# Nanobody variants against a Sinorhizobium aldehyde-activating protein

The target was an aldehyde-activating protein from Sinorhizobium.

Target sequence: MVMIAGGCLCGAVRYECEGDPDCSLVCYCRDCQRASGSGHVPAMSMPRERVTISGETRSYAAPGGSGKMTVRHFCPTCGSLLFSTPEVIPDFVNIYAGTLDDPSVFKPTWSFFRHSRAPWDRVPDDLPELPVST

Starting nanobody, numbered sequentially along the chain: QVQLAESGGGLVQPGGSLRLSCSASGGSFLASPMGWYRQAPGKQRELVASIFAFMGIVFNYADSVKGRFTISRDNVEKRVYLEMNNLKPEDTAVYYCNARIGNDDYWGQGTQVTVSS

A model of the two together, with the target as the first chain:
Amino acid sequence: MVMIAGGCLCGAVRYECEGDPDCSLVCYCRDCQRASGSGHVPAMSMPRERVTISGETRSYAAPGGSGKMTVRHFCPTCGSLLFSTPEVIPDFVNIYAGTLDDPSVFKPTWSFFRHSRAPWDRVPDDLPELPVST
Amino acid sequence: QVQLAESGGGLVQPGGSLRLSCSASGGSFLASPMGWYRQAPGKQRELVASIFAFMGIVFNYADSVKGRFTISRDNVEKRVYLEMNNLKPEDTAVYYCNARIGNDDYWGQGTQVTVSS
């Protein structure tokens, strides 16, 4: 059984995940850029039943592309953006891979919203874009 | 182990409607890209519609079906649907449900849709 762990910069919030993620991707949308302060967000989707969270987070809810809410959770002490819980898939948690203890467990298979990418940011050559209707 | 099962195909007159259903078991149905492909005899399998839910819901439709077909999902019943309206003879094909988990594609056995007068 594979255990994946991570947490915020100060250690006040920790998580443990049982097993491999269902989906791993790198999102270049403007909301992810603004929420993280980065050009993109690497994230992996885990069934909520497999995720145990220790410590208290604060959150911010914003509407996603469907009009349904996406709630982003961060550590109130150090500000680390840790994971999101989108209303459209309420049984899942999207873990932000920059908070993993071992970053090498993150193996993205898709890029998402590449057309919103900042000109200074890059997409790996071997990372296909998830198709979306325009 | 992901298993996909299609239903809802059949024979219909031009201008008619059908609703295809795909059930998924043994996998992470809700977090994976899922969709419908079709294959007519002697032709390559082509994308009809796909749906993905990660930070929102996104759709992808082939140009030939835009405005006529609608893909949707039911998170409680773990099903993906394809509502097909204003059907045309050129829509005749075997329709396959697909799920993409990582780099692997999973397919159902297909359901026949025949549009003829």
């Amino acid at each position: 059984m594979v255990m994946i762990a991570g947490g915020c910069l100060c250690g006040a919030v920790r998580y443990e995940c049982e097993g491999d993620p269902d989906c791993s991707l790198v999102c270049y949308c403007r909301d992810c850029q603004r929420a993280s302060g980065s050009g993109h967000v690497p994230a992996m989707s885990m069934p909520r039943e497999r995720v145990t969270i220790s410590g208290e987070t604060r959150s911010y809810a914003a509407p996603g592309g469907s009009g349904k809410m996406t709630v982003r959770h961060f550590c109130p002490t150090c500000g680390s953006l840790l994971f999101s819980t989108p209303e459209v898939i309420p049984d899942f948690v999207n873990i932000y891979a920059g908070t993993l203890d071992d970053p090498s467990v993150f193996k993205p298979t898709w890029s998402f919203f590449r057309h919103s990418r900042a000109p200074w940011d890059r997409v790996p050559d071997d990372l296909p874009e998830l198709p979306v209707s325009t | 182990q992901v298993q996909l099962a299609e239903s809802g195909g059949g024979l219909v007159q031009p201008g008619g409607s059908l609703r295809l259903s795909c059930s998924a078991s043994g996998g992470s149905f809700l977090a994976s890209p899922m969709g419908w492909y079709r294959q007519a005899p002697g032709k390559q399998r082509e994308l009809v519609a796909s749906i993905f839910a990660f930070m929102g819901i996104v759709f992808n439709y082939a140009d030939s079906v835009k405005g006529r077909f609608t893909i949707s999902r039911d998170n409680v019943e773990k099903r993906v649907y394809l509502e097909m309206n204003n059907l045309k003879p050129e829509d005749t094909a075997v329709y396959y449900c697909n799920a993409r988990i990582g780099n692997d594609d999973y397919w159902g056995q297909g359901t026949q849709v025949t549009v003829s007068s």

All structures and mutation effects were inferred from computational predictions, and none was measured.

## Variant 1: p.Leu30Ile and p.Arg100Tyr

Combining p.Leu30Ile in CDR1 with p.Arg100Tyr in CDR3 was predicted to be neutral. Ile30 settled against target Ile89 and Phe92, which leucine had only grazed, while Tyr100 took over arginine's contact with target Trp110. Elsewhere, binder Phe59 lost its hydrogen bonds to target Ser133. The starting design remained the parent, the best design so far and the basis for the next variant.

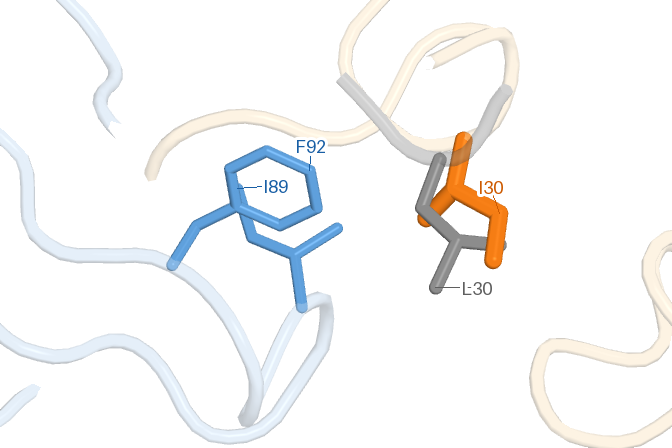
The p.Leu30Ile site beside target Ile89 and Phe92, with the old side chain gray, the new one orange and target residues blue. Here and below, any dashes link polar atoms that lie close in one sampled model; the text goes by what most predictions agree on, which may be fewer bonds.

## Variant 2: p.Phe52Met

Predicted binding was weaker with p.Phe52Met in CDR2. The parent's ring lay against target Cys23, Leu25, Phe112 and Leu130, whereas the mutant could not be placed reliably. This hydrophobic patch may suit a broad, rigid ring better than a flexible chain. Phe52 was kept.

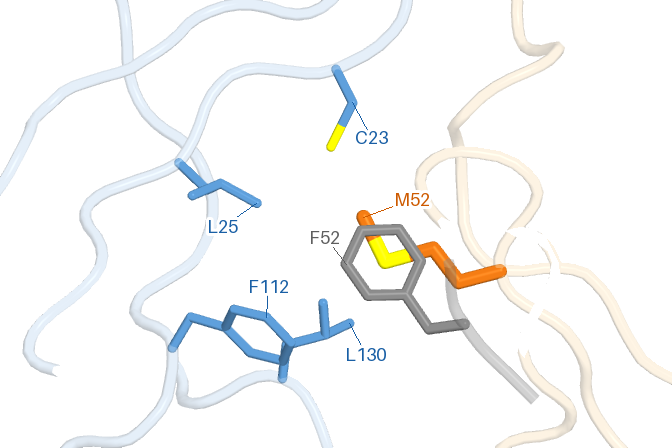
The p.Phe52Met site with target Cys23, Leu25, Phe112 and Leu130.

## Variant 3: p.Met55Leu

The CDR2 mutation p.Met55Leu was predicted to be deleterious and was dropped. Met55 had reached target Cys32 and Tyr96, with its backbone hydrogen-bonded to target Thr70. The leucine complex was too uncertain to interpret, but hydrophobicity alone seemed insufficient here.

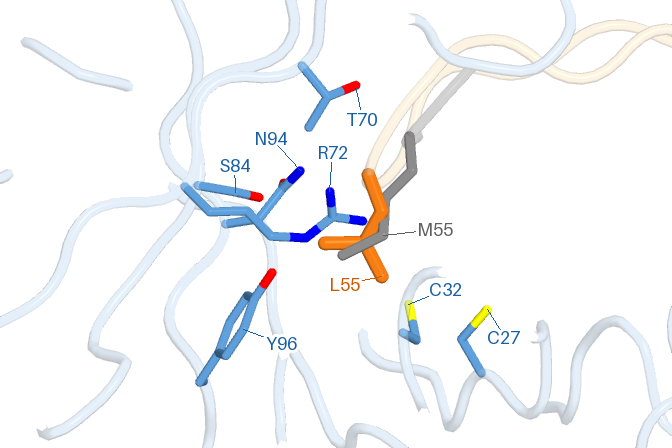
The p.Met55Leu site among target Cys32, Thr70, Ser84, Asn94 and Tyr96.

## Variant 4: p.Ala31His and p.Gly102Asn

Together, p.Ala31His in CDR1 and p.Gly102Asn in CDR3 weakened predicted binding. In the parent, Ala31 rested on target Phe92 and Gly102 only brushed target Thr109. No dependable arrangement emerged for the variant. Either larger side chain might have crowded the interface, and neither was retained.

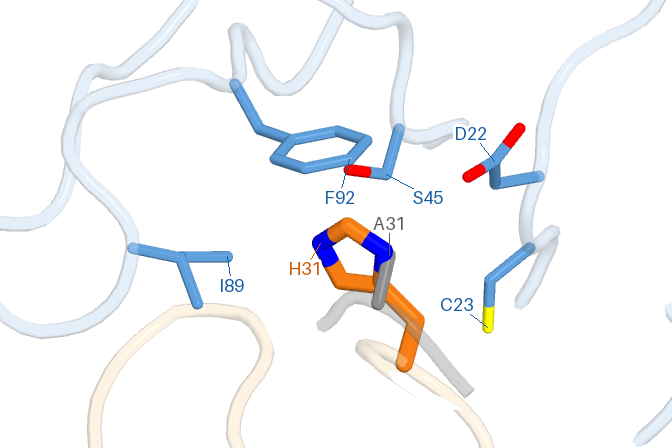
The p.Ala31His site near target Asp22, Ile89 and Phe92.

## Variant 5: p.Leu30Asn

Predicted binding was essentially unchanged by p.Leu30Asn. Asn30 made fuller contact with target Phe92, where leucine had skimmed both that ring and target Ile89. With variant 1, this suggested that position 30 tolerated polar and nonpolar side chains of similar size. The parent stayed the same.

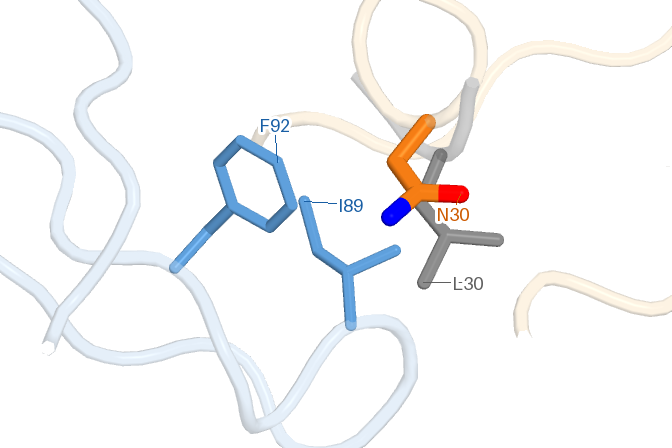
The p.Leu30Asn site with target Ile89 and Phe92.

## Variant 6: p.Gly56Asp and p.Val58Ile

The CDR2 pair p.Gly56Asp and p.Val58Ile gave stronger predicted binding, and this variant became the parent. Gly56 had made only marginal contact with target Val88. Asp56 lay against target Gly64 and hydrogen-bonded to the backbone of target Gly65 and Ser66, as well as the Ser66 side chain. Such glycine-rich loops can offer backbone NH groups to a carboxylate.

Ile58 kept valine's contacts with target Phe112 and Val132 and added Phe113. Nearby, binder Phe54 gained target Cys23 and Met44, while binder Ile57 lost target Ser66. This variant alone could not apportion the benefit between the mutations.

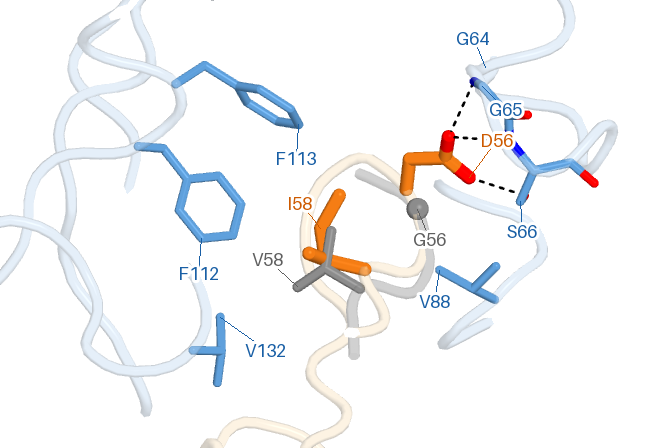
The p.Gly56Asp and p.Val58Ile sites with target Gly64, Gly65, Ser66, Phe112, Phe113 and Val132.

## Variant 7: p.Met55Asn

On the new parent, p.Met55Asn was predicted to be beneficial and was carried forward. Asn55 gave up methionine's contacts with target Cys32 and Tyr96, but kept the backbone hydrogen bond to target Thr70, nestled against that residue, and formed hydrogen bonds with target Ser84 and Asn94.

Binder Ala53 also gained target Ile89, although binder Phe54 lost target Cys23, Met44 and Ser45. An amide can both donate and accept hydrogen bonds, and satisfying these polar partners plausibly outweighed the lost packing.

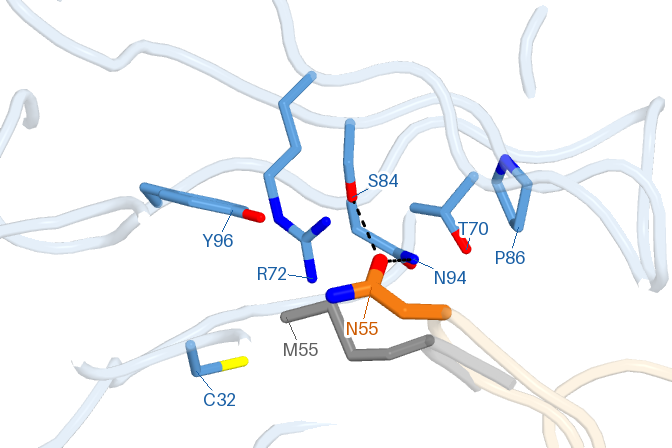
The p.Met55Asn site with target Cys32, Thr70, Ser84, Asn94 and Tyr96.

## Variant 8: p.Asp56Thr

Predicted binding was far weaker after p.Asp56Thr. The nanobody adopted a different pose, with Thr56 against target Ser133 in place of aspartate's contacts along the target's Gly64 to Ser66 loop. A neutral, branched side chain probably could not reproduce the carboxylate's hydrogen bonding. Asp56 stayed.

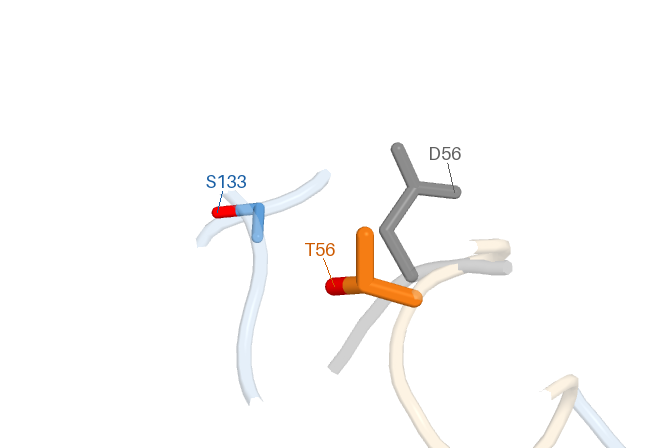
The p.Asp56Thr site with target Ser133, showing the old binder laid onto the new pose.

## Variant 9: p.Ile58Val

The reversion p.Ile58Val strengthened predicted binding and was adopted into the parent. Both side chains touched target Phe112, Phe113 and Val132, so the contacts did not explain the gain. The result pointed to Asp56 as the useful mutation in variant 6, although Asn55 had been added since.

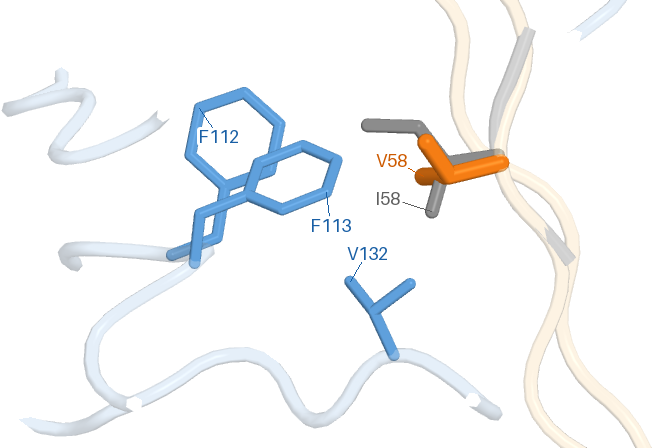
The p.Ile58Val site with target Phe112, Phe113 and Val132.

## Variant 10: p.Asn55Leu

Introducing p.Asn55Leu was predicted to be deleterious. Leucine preserved the contacts with target Thr70 but could not hydrogen-bond to target Ser84 and Asn94. Binder Phe52 and Phe54 also lost target Trp110 and Phe112, respectively. Since the two side chains are similar in shape, the missing amide was the likely cause, and Asn55 was retained.

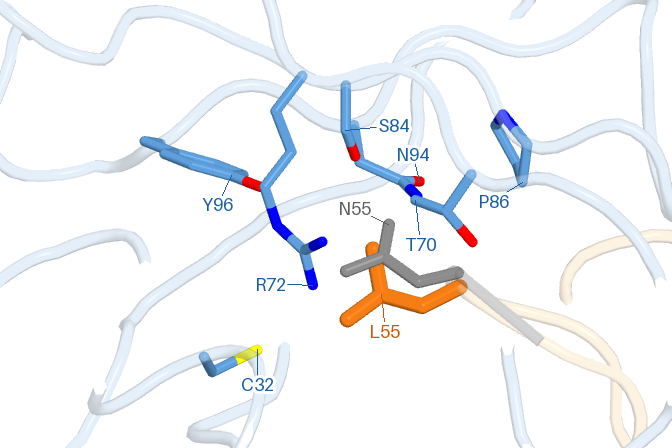
The p.Asn55Leu site with target Thr70, Ser84 and Asn94.

## Variant 11: p.Asn55Leu and p.Asn103Arg

Pairing p.Asn55Leu with p.Asn103Arg in CDR3 left predicted binding weaker than the parent's. Leu55 held only the backbone hydrogen bond to target Thr70. Arg103 leaned on target Thr109, which asparagine had scarcely reached, but this apparently did not make up for the losses at position 55. Both mutations were discarded.

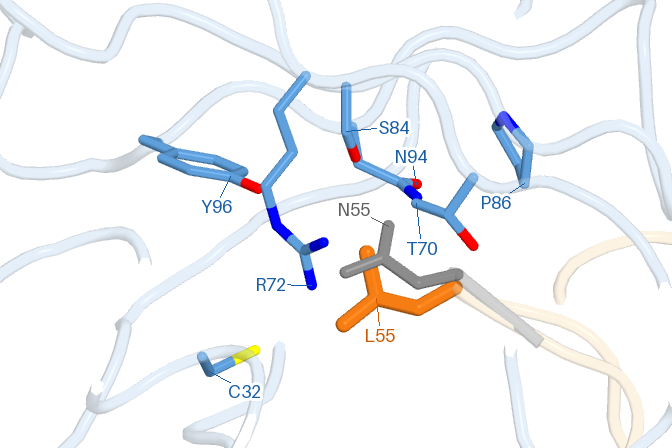
The p.Asn55Leu site in the double mutant, with target Thr70, Ser84 and Asn94.

## Variant 12: p.Ala31Tyr and p.Arg100Trp

The combination of p.Ala31Tyr and p.Arg100Trp was predicted to be strongly deleterious and was set aside. Tyr31 kept the contact with target Phe92 and added packing and a hydrogen bond with target Asp22. Trp100 lay against target Trp110, which Arg100 touched only lightly in this parent.

Meanwhile, binder Phe52 lost target Trp110, binder Ala53 lost target Ile89, and binder Phe59 lost its backbone pairing with target Ser133. The added bulk may have disturbed the seating of CDR2, though neither mutation was tested alone.

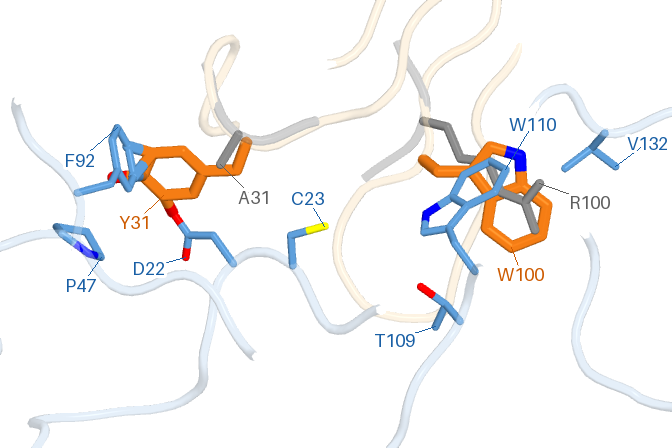
The p.Ala31Tyr and p.Arg100Trp sites with target Asp22, Phe92, Thr109 and Trp110.

## Variant 13: p.Pro33Val and p.Asn55Met

With p.Pro33Val in CDR1 and p.Asn55Met, predicted binding was weaker, and the parent stood. Val33 kept proline's contacts with target Trp110 and Leu130 and added Pro131, while other CDR1 contacts shifted around target Asp22 and Phe92. Met55 reached target Cys27, Cys32 and Tyr96 but lacked the hydrogen bonds to target Ser84 and Asn94. That trade was consistent with variant 7, leaving valine's own effect unresolved.

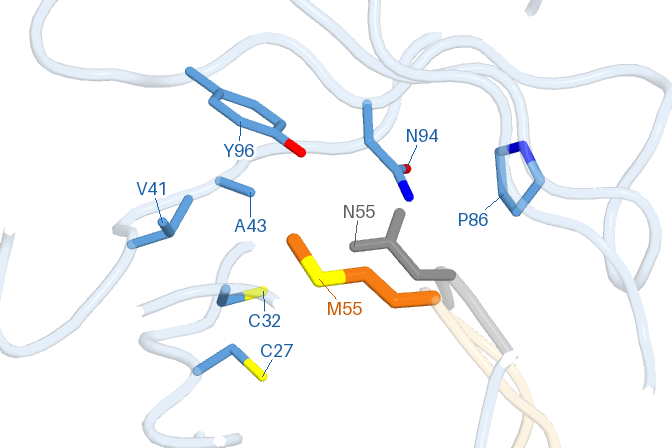
The p.Asn55Met site with target Cys27, Cys32, Asn94 and Tyr96.

## Variant 14: p.Asp56Glu

The mutation p.Asp56Glu was predicted to be deleterious and was not kept. Glutamate reproduced aspartate's contacts with target Gly64, Gly65 and Ser66. However, binder Ser28 lost its packing with target Asp22, and binder Phe52 lost target Trp110. Accommodating an extra methylene may have shifted the rest of the nanobody.

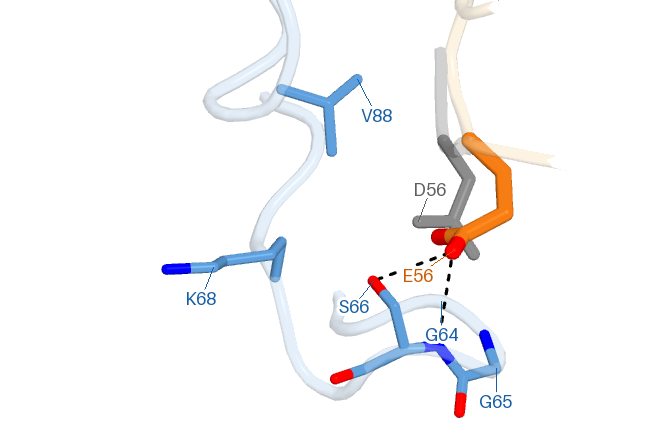
The p.Asp56Glu site with target Gly64, Gly65, Ser66 and Lys68.

## Variant 15: p.Asp105Asn

In CDR3, p.Asp105Asn was predicted to be neutral. Neither residue made persistent contact with the target, which probably explained why removing the charge mattered little. The parent kept Asp105.

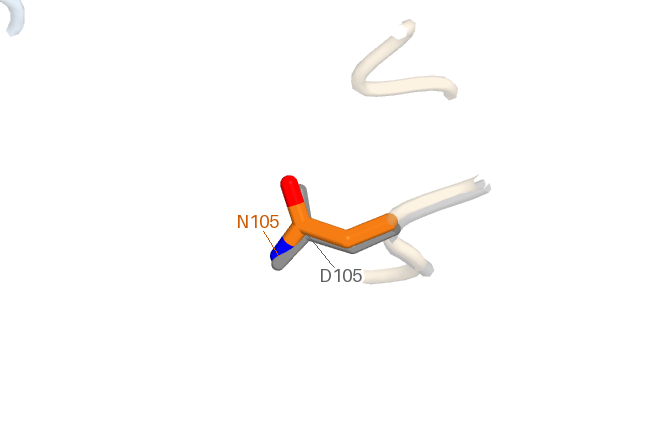
The p.Asp105Asn site, with no target residue near enough to draw.

## Variant 16: p.Asp56Pro

Predicted binding became much weaker with p.Asp56Pro, which was rejected. The variant had no well-defined binding mode. Proline lacks the carboxylate that had engaged target Gly65 and Ser66, and it also restricts the backbone, so either property could have contributed.

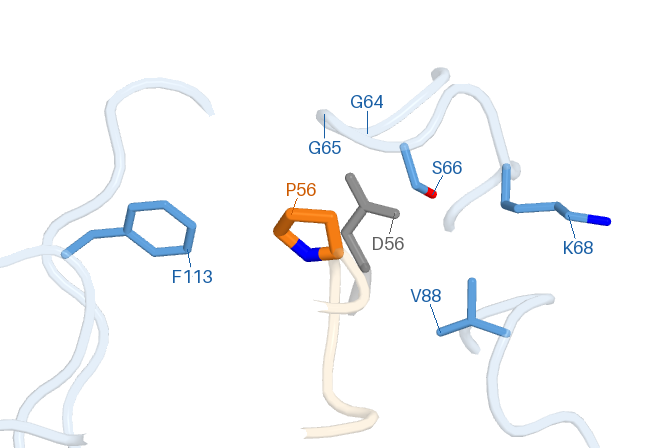
The p.Asp56Pro site with target Gly64, Gly65, Ser66 and Val88.

## Variant 17: p.Ala53Gly and p.Phe59Thr

Jointly, the CDR2 mutations p.Ala53Gly and p.Phe59Thr were predicted to be deleterious. Without alanine's methyl group, position 53 hardly reached target Val88 and Ile89. Thr59 preserved the backbone pairing with target Ser133 and added further hydrogen bonding there, but binder Leu30, Phe52 and Phe54 lost target Phe92, Trp110 and Phe112, respectively. Looser packing was a plausible cause, though the mutations were not separated. Neither went forward.

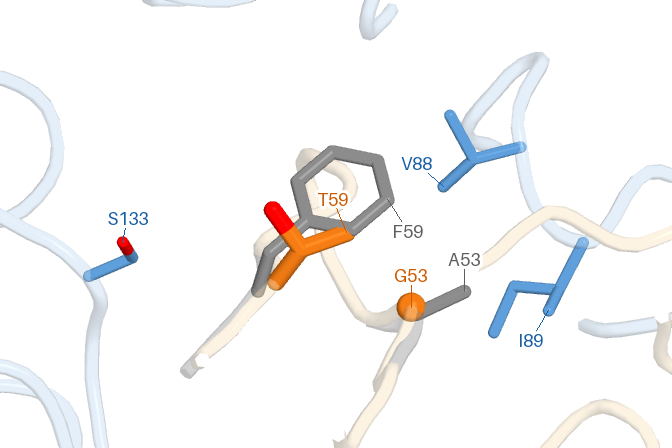
The p.Ala53Gly and p.Phe59Thr sites with target Val88, Ile89 and Ser133.

## Variant 18: p.Asn55Ser

Weaker predicted binding followed p.Asn55Ser, so the parent was retained. Serine kept only the backbone hydrogen bond to target Thr70, and neighboring CDR2 contacts rearranged. Although polar, it was probably too short to bridge target Ser84 and Asn94 as asparagine had.

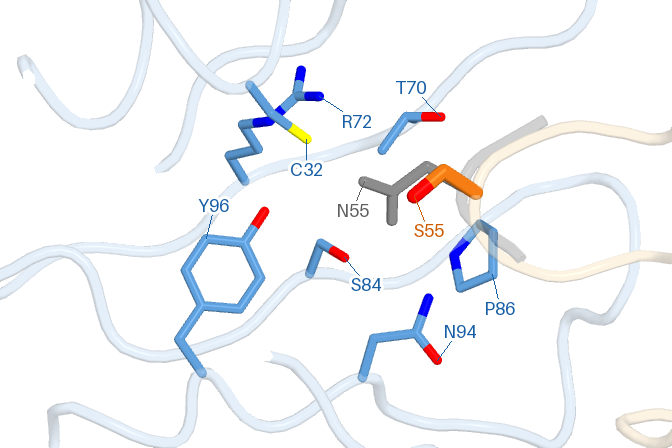
The p.Asn55Ser site with target Thr70, Ser84 and Asn94.

## Final design: p.Met55Asn and p.Gly56Asp

Variant 9 was the best overall. It differed from the start by p.Met55Asn and p.Gly56Asp, with far stronger predicted binding and a confidently modelled interface.

Final sequence: QVQLAESGGGLVQPGGSLRLSCSASGGSFLASPMGWYRQAPGKQRELVASIFAFNDIVFNYADSVKGRFTISRDNVEKRVYLEMNNLKPEDTAVYYCNARIGNDDYWGQGTQVTVSS

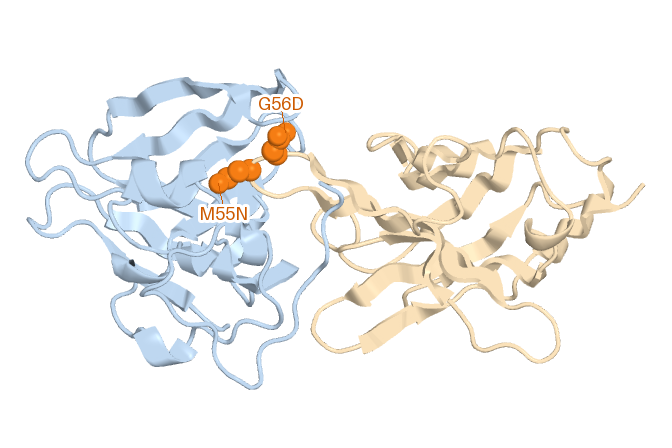
The final complex, with the target pale blue, the binder pale orange and the side chains changed by p.Met55Asn and p.Gly56Asp as orange spheres.

## What the predictions favored

The predictions favored an interface carried by CDR2, with closely fitted polar side chains at binder positions 55 and 56. Asparagine at 55 supplied an amide for target Ser84 and Asn94, and aspartate at 56 supplied a short carboxylate for the target's Gly64 to Ser66 loop.

Hydrophobic contacts surrounded this pair. The binder did better with an aromatic ring at 52, facing target Leu25, Trp110, Phe112 and Leu130, and with valine rather than isoleucine at 58. Binder Ala53 met target Val88 and Ile89, Phe54 (never varied) met target Leu25 and Ala43, and the backbone at 59 paired with target Ser133. Binder positions 30 and 105 tolerated the changes tried.

The predictions argued against methionine at 52, against leucine, methionine or serine at 55, and against glutamate and especially threonine or proline at 56. Bulky residues at 31 and glycine at 53 also looked best avoided, though that evidence came only from double mutants. New peripheral contacts brought no predicted gain when CDR2 contacts were lost alongside them.